Nanobody design against ribose 1,5-bisphosphokinase

The target was ribose 1,5-bisphosphokinase from Gammaproteobacteria, possibly just one domain of it.

Target sequence: MSKGYSFDVNGVVNAAPKADKPGQLYYVIGPSGAGKDSIISALREQFVEDLVVAHRYITRAADAGGENHVELSDDEFFIRYSRNMFAMSWQAHGMSYGIGQEVYQWMDAGLSVVVNGSRAYLDAARELFGERLVPVVVSVTP

Starting nanobody: QVQLVESGGGLVQAGGSLRLSCAASGSISSPSIMGWYRQAPGKQRELVAAISKSGLVVYADSVKGRFTLSRDNAKNTVYLQMNSLKPEDTAVYYCNVFGPPTYWGQGTQVTVSS

Here is the predicted structure of the unmutated complex.
């Protein structure tokens, strides 16, 4: 299994193993919106340019502040899920979350992909992606 | 852990009926989506029917009007009534449950003889 990283967005970034492969999926666990830019900046310093951030499809009301967040109605989520349009999907806090199948195409093209994930779904994500999944734990200190 | 109990598959003559059921039990609460997919030899797995927690149902075009999907939310169970069966319906039928967590059944064989 790939070793994970830990990042403190307000402090010194811990020395983690450098990303040494293209086409990895960085599965980010941490507060929504609080650490995303810092995670992207840290990863881009390691990769230089071949990093993309995956959209989350969420059954959450509009204007929740998620820049890569695409709102879906419950019905639209249901239709996409039943038609196998998500690579990963989970439920949390009464809402449904999806990551689109496009992440496979991006990873196969050699792009590293950042996913804002759920801690509870991590084991399932590891089964899907194996050694291509790199967990990233993000924290915020005062 | 989650267990899916699939039942109702078997051998039936064309024009006949079968009723599949899938009950989700174990470490699962209030599945938001339940449904059936099928895979015939040499073909990709395809949607048969799926039902949301609120009762919205989608059907594959090939089964509309012949199959009816329903769910019992109190029992976390989904039922597929299959009428007017055709040899083309022969496949392994897989139960799927979304959230939390997501799970696939081991499959049950449906064989429709001409």
């Amino acid at each position: 299994m790939s070793k994970g990283y830990s990042f403190d967005v307000n402090g010194v970034v811990n020395a983690a193993p450098k990303a040494d492969k293209p086409g990895q999926l960085y599965y980010v666990i941490g507060p929504s919106g609080a650490g995303k830019d810092s995670i992207i900046s840290a990863l881009r310093e390691q990769f230089v340019e071949d990093l993309v951030v995956a959209h989350r499809y969420i059954t959450r009301a509009a204007d929740a502040g998620g820049e890569n967040h695409v709102e879906l109605s419950d019905d639209e989520f249901f239709i996409r899920y039943s038609r196998n349009m998500f690579a990963m999907s989970w439920q949390a806090h009464g809402m449904s979350y999806g990551i689109g199948q496009e992440v496979y195409q991006w990873m196969d093209a050699g792009l590293s992909v950042v996913v804002n994930g759920s801690r509870a779904y991590l084991d399932a994500a590891r089964e899907l992606f194996g050694e291509r999944l790199v967990p990233v734990v993000v924290s915020v200190t005062p | 852990q989650v267990q899916l109990v699939e039942s109702g598959g078997g051998l039936v003559q064309a024009g006949g009926s079968l009723r599949l059921s899938c009950a989700a039990s174990g470490s699962i609460s209030s599945p938001s989506i339940m449904g059936w997919y099928r895979q015939a030899p040499g073909k990709q797995r395809e949607l048969v029917a799926a039902i949301s927690k609120s009762g919205l149902v989608v059907y594959a075009d090939s089964v509309k009007g012949r199959f009816t999907l329903s769910r019992d939310n109190a029992k976390n169970t989904v039922y597929l009534q299959m009428n007017s069966l055709k040899p083309e319906d022969t496949a392994v039928y897989y139960c799927n449950v979304f959230g939390p967590p997501t799970y696939w059944g081991q499959g049950t064989q449906v064989t429709v003889s001409s």

The site centered on a target helix bearing D75, F77, F78, Y81 and S82, and on a strand bearing S89, W90 and Q91. Numbering runs sequentially along each chain, without an antibody scheme. All structures and binding effects here were computed, not measured, and may be mistaken.

1. The first variant swapped P to E at position 100 in the binder's CDR3, where proline rested against the target's Q91. Predicted binding was stronger, and the swap was kept. Glutamate also lay against Q91, while the binder's V58 reached the target's S82 and its N96 lost a hydrogen bond to the target's Y81. These contacts explained little; removing proline's ring may have let the loop settle better.

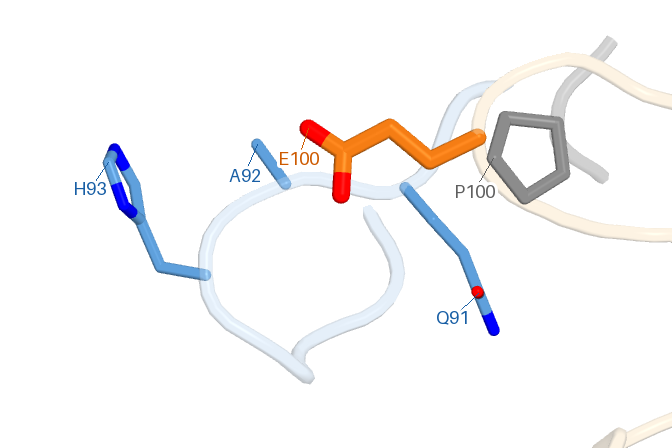
P to E at position 100 near the target's Q91 and H93, with the old side chain gray, the new one orange and target residues blue. Each close-up shows one of several predicted models, with close polar atoms joined by dashes; some don't hold up in repeat predictions, and the text doesn't count them.

2. Next came S to Y at position 29 in CDR1, where serine had no lasting target contact. Predicted binding was essentially unchanged, so serine stayed. Tyrosine covered the target's Q91, H93 and G94 and hydrogen-bonded to the H93 and G94 backbone, but extra contacts brought no evident benefit.

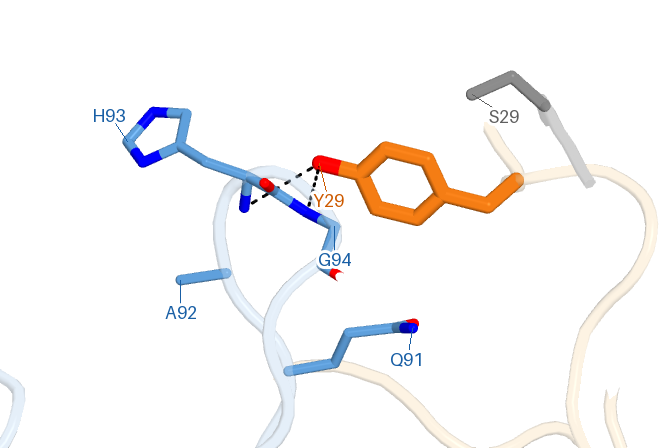
S to Y at position 29, with the target's Q91 through G94.

3. This variant paired S to G at position 52 in CDR2 with F to I at position 98 in CDR3. Serine had leaned on the target's F78, and phenylalanine on its F77, Y81, S89, W90 and Q91. The pair outperformed the best design so far in silico, and both swaps were kept. Glycine only grazed F78, while isoleucine retained all those neighbors but S89. The binder's I33 reached the target's F77, and its K53 and G99 hydrogen-bonded to the backbone of the target's G94 and Q91, respectively. Smaller side chains may have allowed a closer fit, though neither swap could be credited alone.

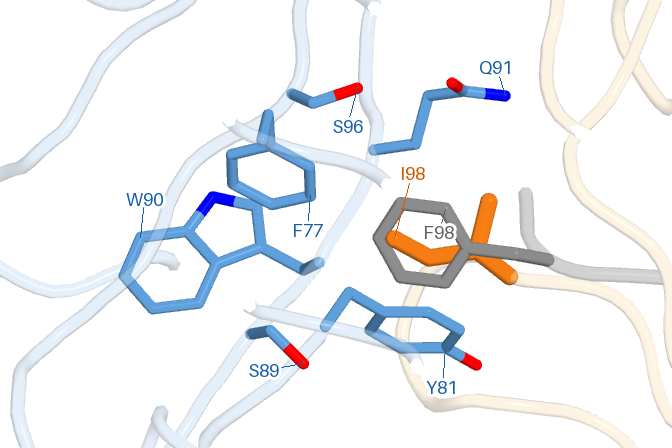
F to I at position 98, among the target's F77, Y81, W90 and Q91.

4. The swap G to L at position 52 replaced the glycine that grazed the target's F78. It was predicted to weaken binding greatly and was dropped. No reliable bound arrangement emerged. Leucine probably needed more room than the space beside F78 offered.

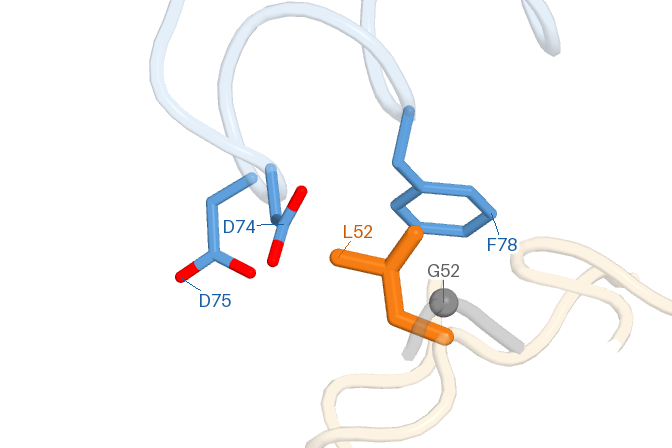
G to L at position 52, overlaid on the earlier design's pose, with the target's D74, D75 and F78.

5. Here I to L at position 33 accompanied G to Q at position 99. The CDR1 isoleucine had contacted the target's F77, F78 and Y81, and glycine had shared a backbone hydrogen bond with its Q91. The predicted effect was strongly negative, and both were discarded. With no trustworthy pose, the cause remained open: leucine's different branching might have fitted the aromatic rings poorly, or glutamine might have disturbed the loop.

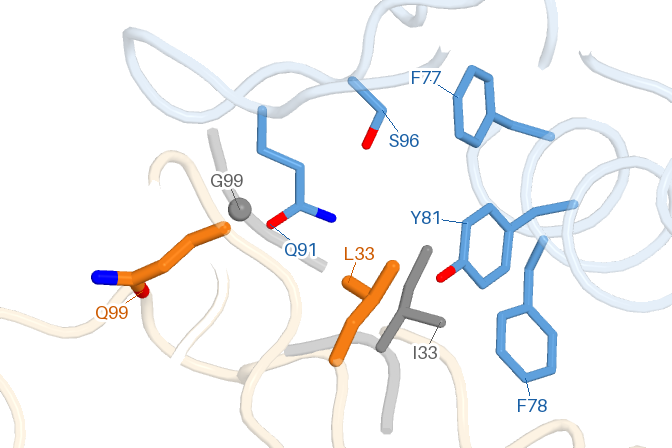
I to L at position 33 and G to Q at position 99, with the target's F77, F78, Y81 and Q91.

6. S to Y at position 29 was tried on the updated design, whose serine hydrogen-bonded to the target's Q91. Predicted binding held level, and serine remained. Tyrosine lay against the target's Q91, H93 and G94 and bonded to the H93 backbone, perhaps just compensating for serine's lost bond.

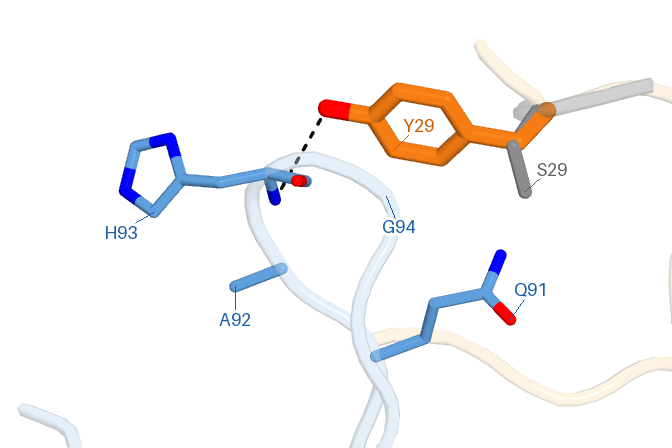
S to Y at position 29, beside the target's Q91, H93 and G94.

7. The next swap was N to F at position 96, where the binder's asparagine only brushed the target's Y81. The predicted effect was neutral, and it was not kept. Phenylalanine met Y81, and the binder's S30 and S32 bonded to the target's Q91, but its S29 and K53 lost their hydrogen bonds. The gains and losses plausibly canceled.

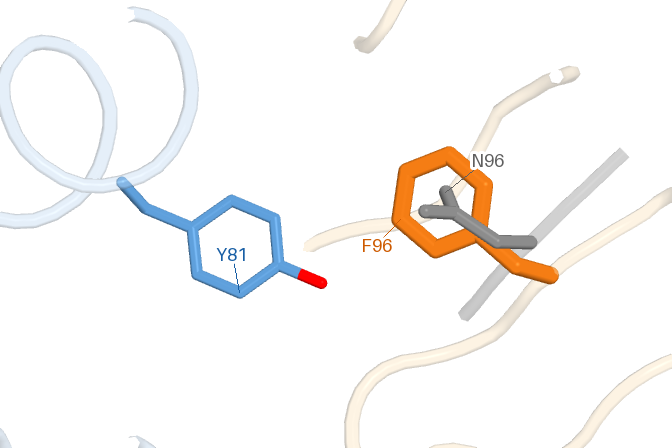
N to F at position 96, with the target's Y81.

8. P to I at position 101 replaced a CDR3 proline resting on the target's Y121 and A124. This was predicted to strengthen binding and was carried forward. Isoleucine contacted Y121 but not A124, and the binder's I98 gained the target's S89, although its E100 lost contact with the target's W90 and S118. A branched hydrophobic side chain may have suited the tyrosine ring, or the loop may have benefited from shedding another proline.

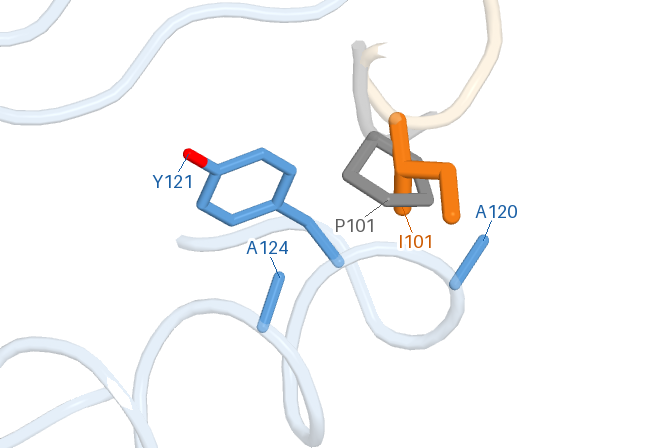
P to I at position 101, with the target's A120, Y121 and A124.

9. This variant combined G to A at position 99 with E to P at position 100. Glycine had held the backbone bond to the target's Q91, and glutamate by now lay against its A120. The pair underperformed in silico and was dropped. Proline took over the Q91 backbone bond, alanine scarcely reached Q91, and the binder's S29 and K53 lost their hydrogen bonds. The loop seemed to have shifted along the target strand, perhaps because of proline's rigidity.

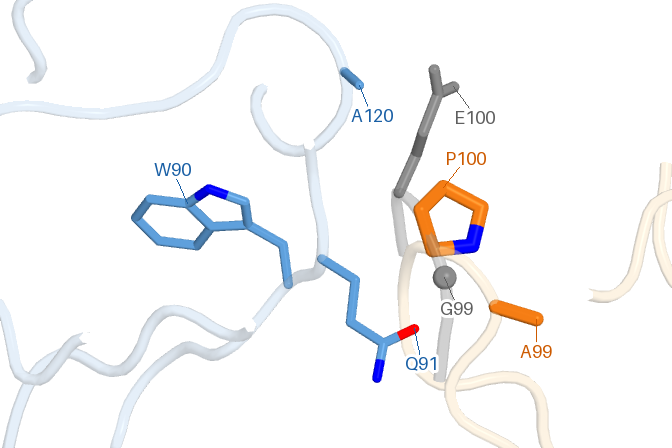
G to A at position 99 and E to P at position 100, with the target's W90, Q91 and A120.

10. S to Y at position 29 was tested with I101 in place, again replacing a serine bonded to the target's Q91. Predicted binding scarcely moved, so serine stayed. Tyrosine once more covered the target's Q91, H93 and G94, bonding to the H93 and G94 backbone. Its neutrality in each background suggested that this patch offered little to gain.

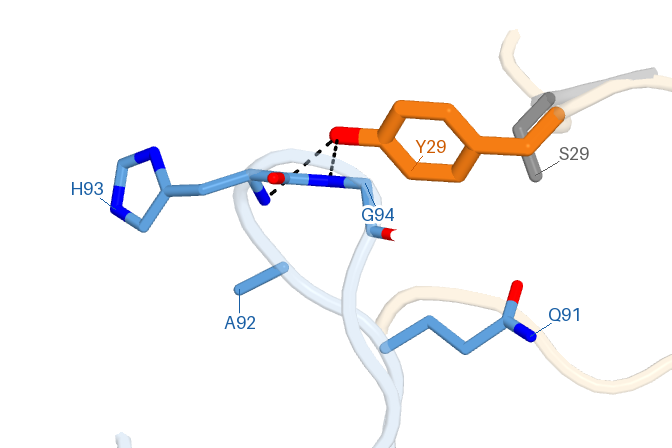
S to Y at position 29, next to the target's Q91, A92, H93 and G94.

11. G to A at position 99 was then made alone, at the residue whose backbone bonded to the target's Q91. It performed on a par with the best design so far in silico and was not adopted. Alanine preserved that bond, which needs no particular side chain. This implicated proline, alone or together with alanine, in variant 9.

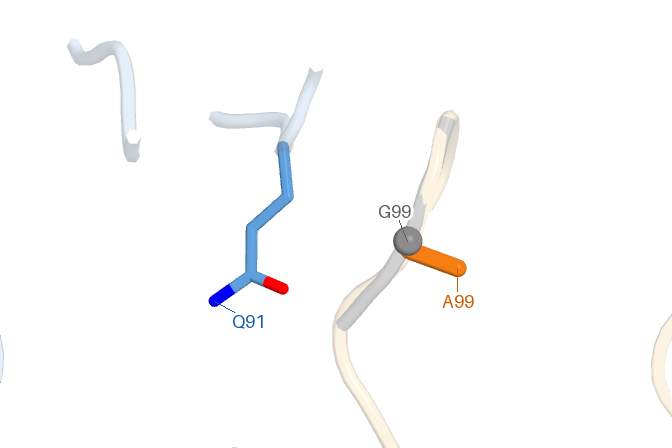
G to A at position 99, with the target's Q91.

12. T to I at position 102 replaced a CDR3 threonine that hardly reached the target's Y81. The predicted effect was negligible, and threonine remained. Isoleucine settled against Y81, and the binder's N96 hydrogen-bonded to it too. Why these additions did not help was unclear.

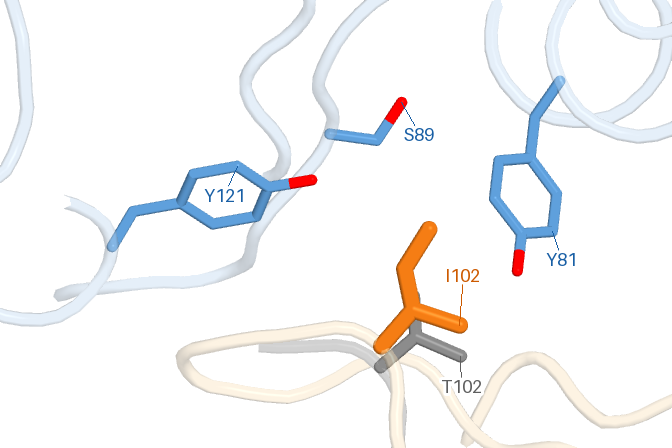
T to I at position 102, with the target's Y81, S89 and Y121.

13. G to V at position 99 revisited the backbone partner of the target's Q91. Predicted binding was about the same, so glycine stayed. Valine maintained the bond; the binder's S29 and K53 lost theirs, while its framework Y37 and L47 gained contacts with the target's S82 and R83. Position 99 apparently tolerated a modest side chain.

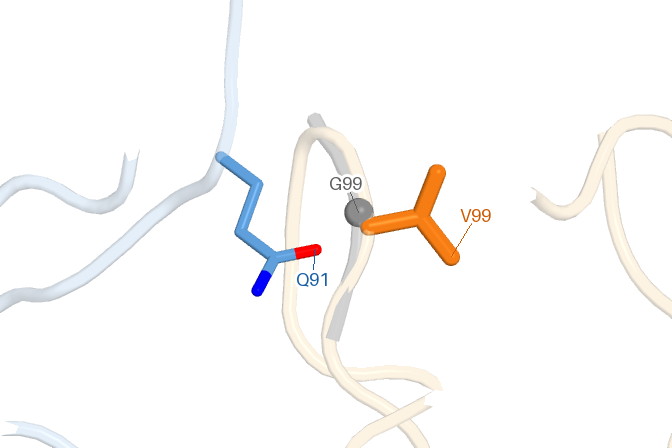
G to V at position 99, with the target's Q91.

14. G to W at position 52 came with I to H at position 98. Glycine had skimmed the target's F78, and isoleucine had nestled among its F77, Y81, S89 and W90. Predicted binding was much weaker, and neither swap was kept. Tryptophan contacted the target's D74 and F78, and histidine hydrogen-bonded to its S89 and W90 backbone, but the binder's S29, K53 and S54 lost their hydrogen bonds. Bulk at position 52 was a likely cause, given variant 4, though burying a polar ring among aromatics could also have been costly.

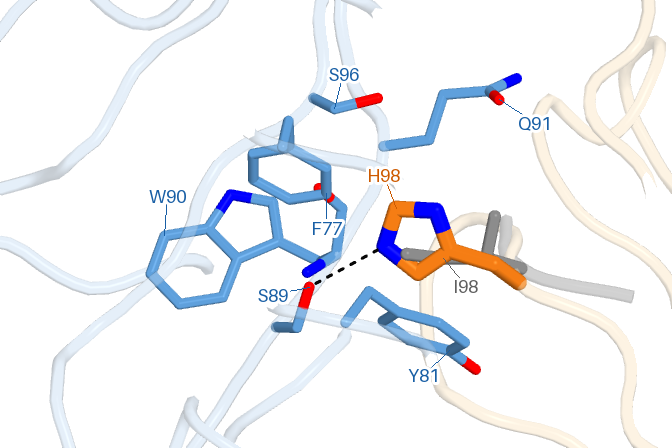
I to H at position 98, among the target's F77, Y81, S89 and W90.

15. L to I at position 56 altered a CDR2 leucine lying on the target's D75, F78 and I79. No real change in binding was predicted, and leucine was retained. Isoleucine gave up I79 but kept D75 and F78, so either hydrophobic shape seemed adequate.

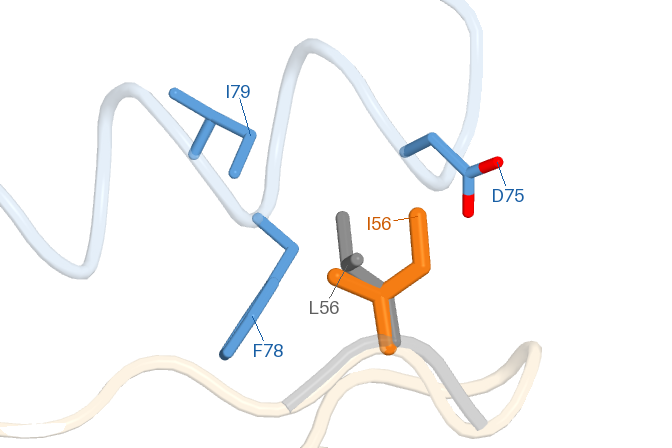
L to I at position 56, with the target's D75, F78 and I79.

16. T to S at position 102 shortened the threonine at the edge of the target's Y81. The variant matched the best design so far in silico and was set aside. Serine and the binder's N96 hydrogen-bonded to Y81, while its K53 lost the bond to the target's G94. Neither polar nor hydrophobic contact from position 102 seemed to matter much.

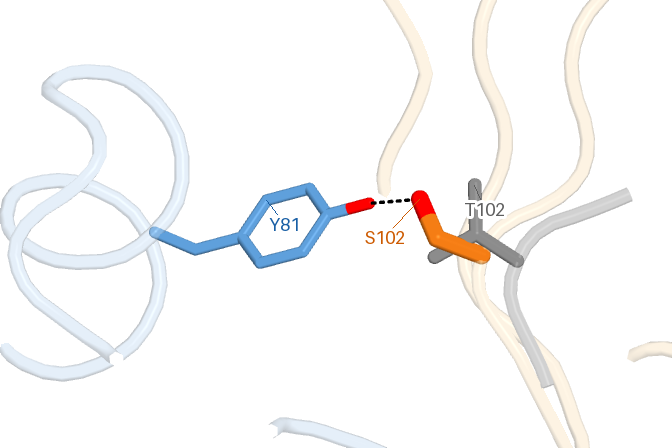
T to S at position 102, with the target's Y81.

17. N to S at position 96 trimmed the binder's asparagine, which had only faint contact with the target's Y81. The predicted effect was again neutral, and asparagine stayed. Serine made no persistent target contact. Since phenylalanine had fared similarly, this position probably contributed little.

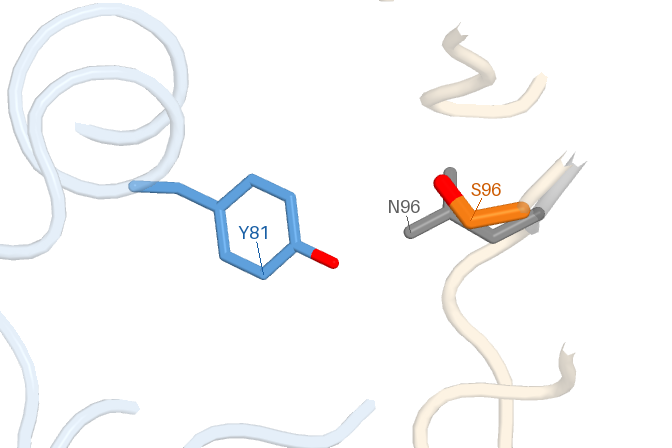
N to S at position 96, with the target's Y81.

The best design overall was variant 8, carrying S to G at position 52, F to I at position 98, P to E at position 100 and P to I at position 101. Its predicted binding was far stronger than the starting nanobody's, and its interface was modelled with confidence.

Final sequence: QVQLVESGGGLVQAGGSLRLSCAASGSISSPSIMGWYRQAPGKQRELVAAIGKSGLVVYADSVKGRFTLSRDNAKNTVYLQMNSLKPEDTAVYYCNVIGEITYWGQGTQVTVSS

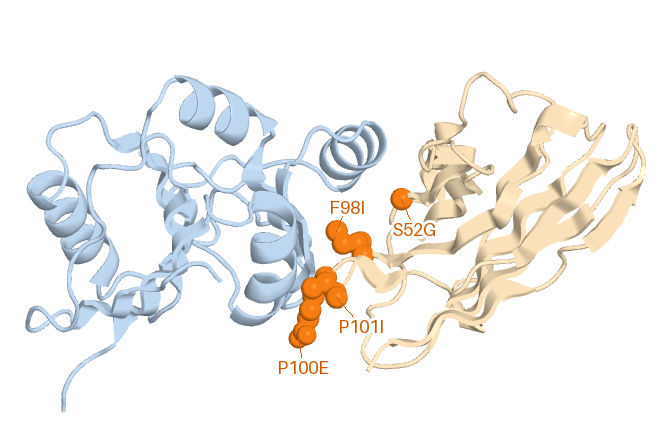
The whole final complex, with the target pale blue, the binder pale orange and side chains that differ from the start as orange spheres.

The predictions favored a binder that covered the target's aromatic residues with aliphatic side chains: I33 on F77, F78 and Y81; A50, L56 and V58 around F78; I98 among F77, Y81, S89 and W90; and I101 on Y121. Around this core, the binder's S29, K53 and S54 hydrogen-bonded to the target's Q91, G94 and D75, respectively. Position 99 supplied a backbone bond to Q91, with glycine, alanine or valine all tolerated, and glutamate was preferred to proline at position 100. Swaps at positions 29, 96 and 102 gained nothing, even when they added contacts. The predictions favored keeping position 52 tiny and avoiding proline at positions 100 and 101. They also argued against leucine at 33 with glutamine at 99, and tryptophan at 52 with histidine at 98, although those swaps were tested only as pairs.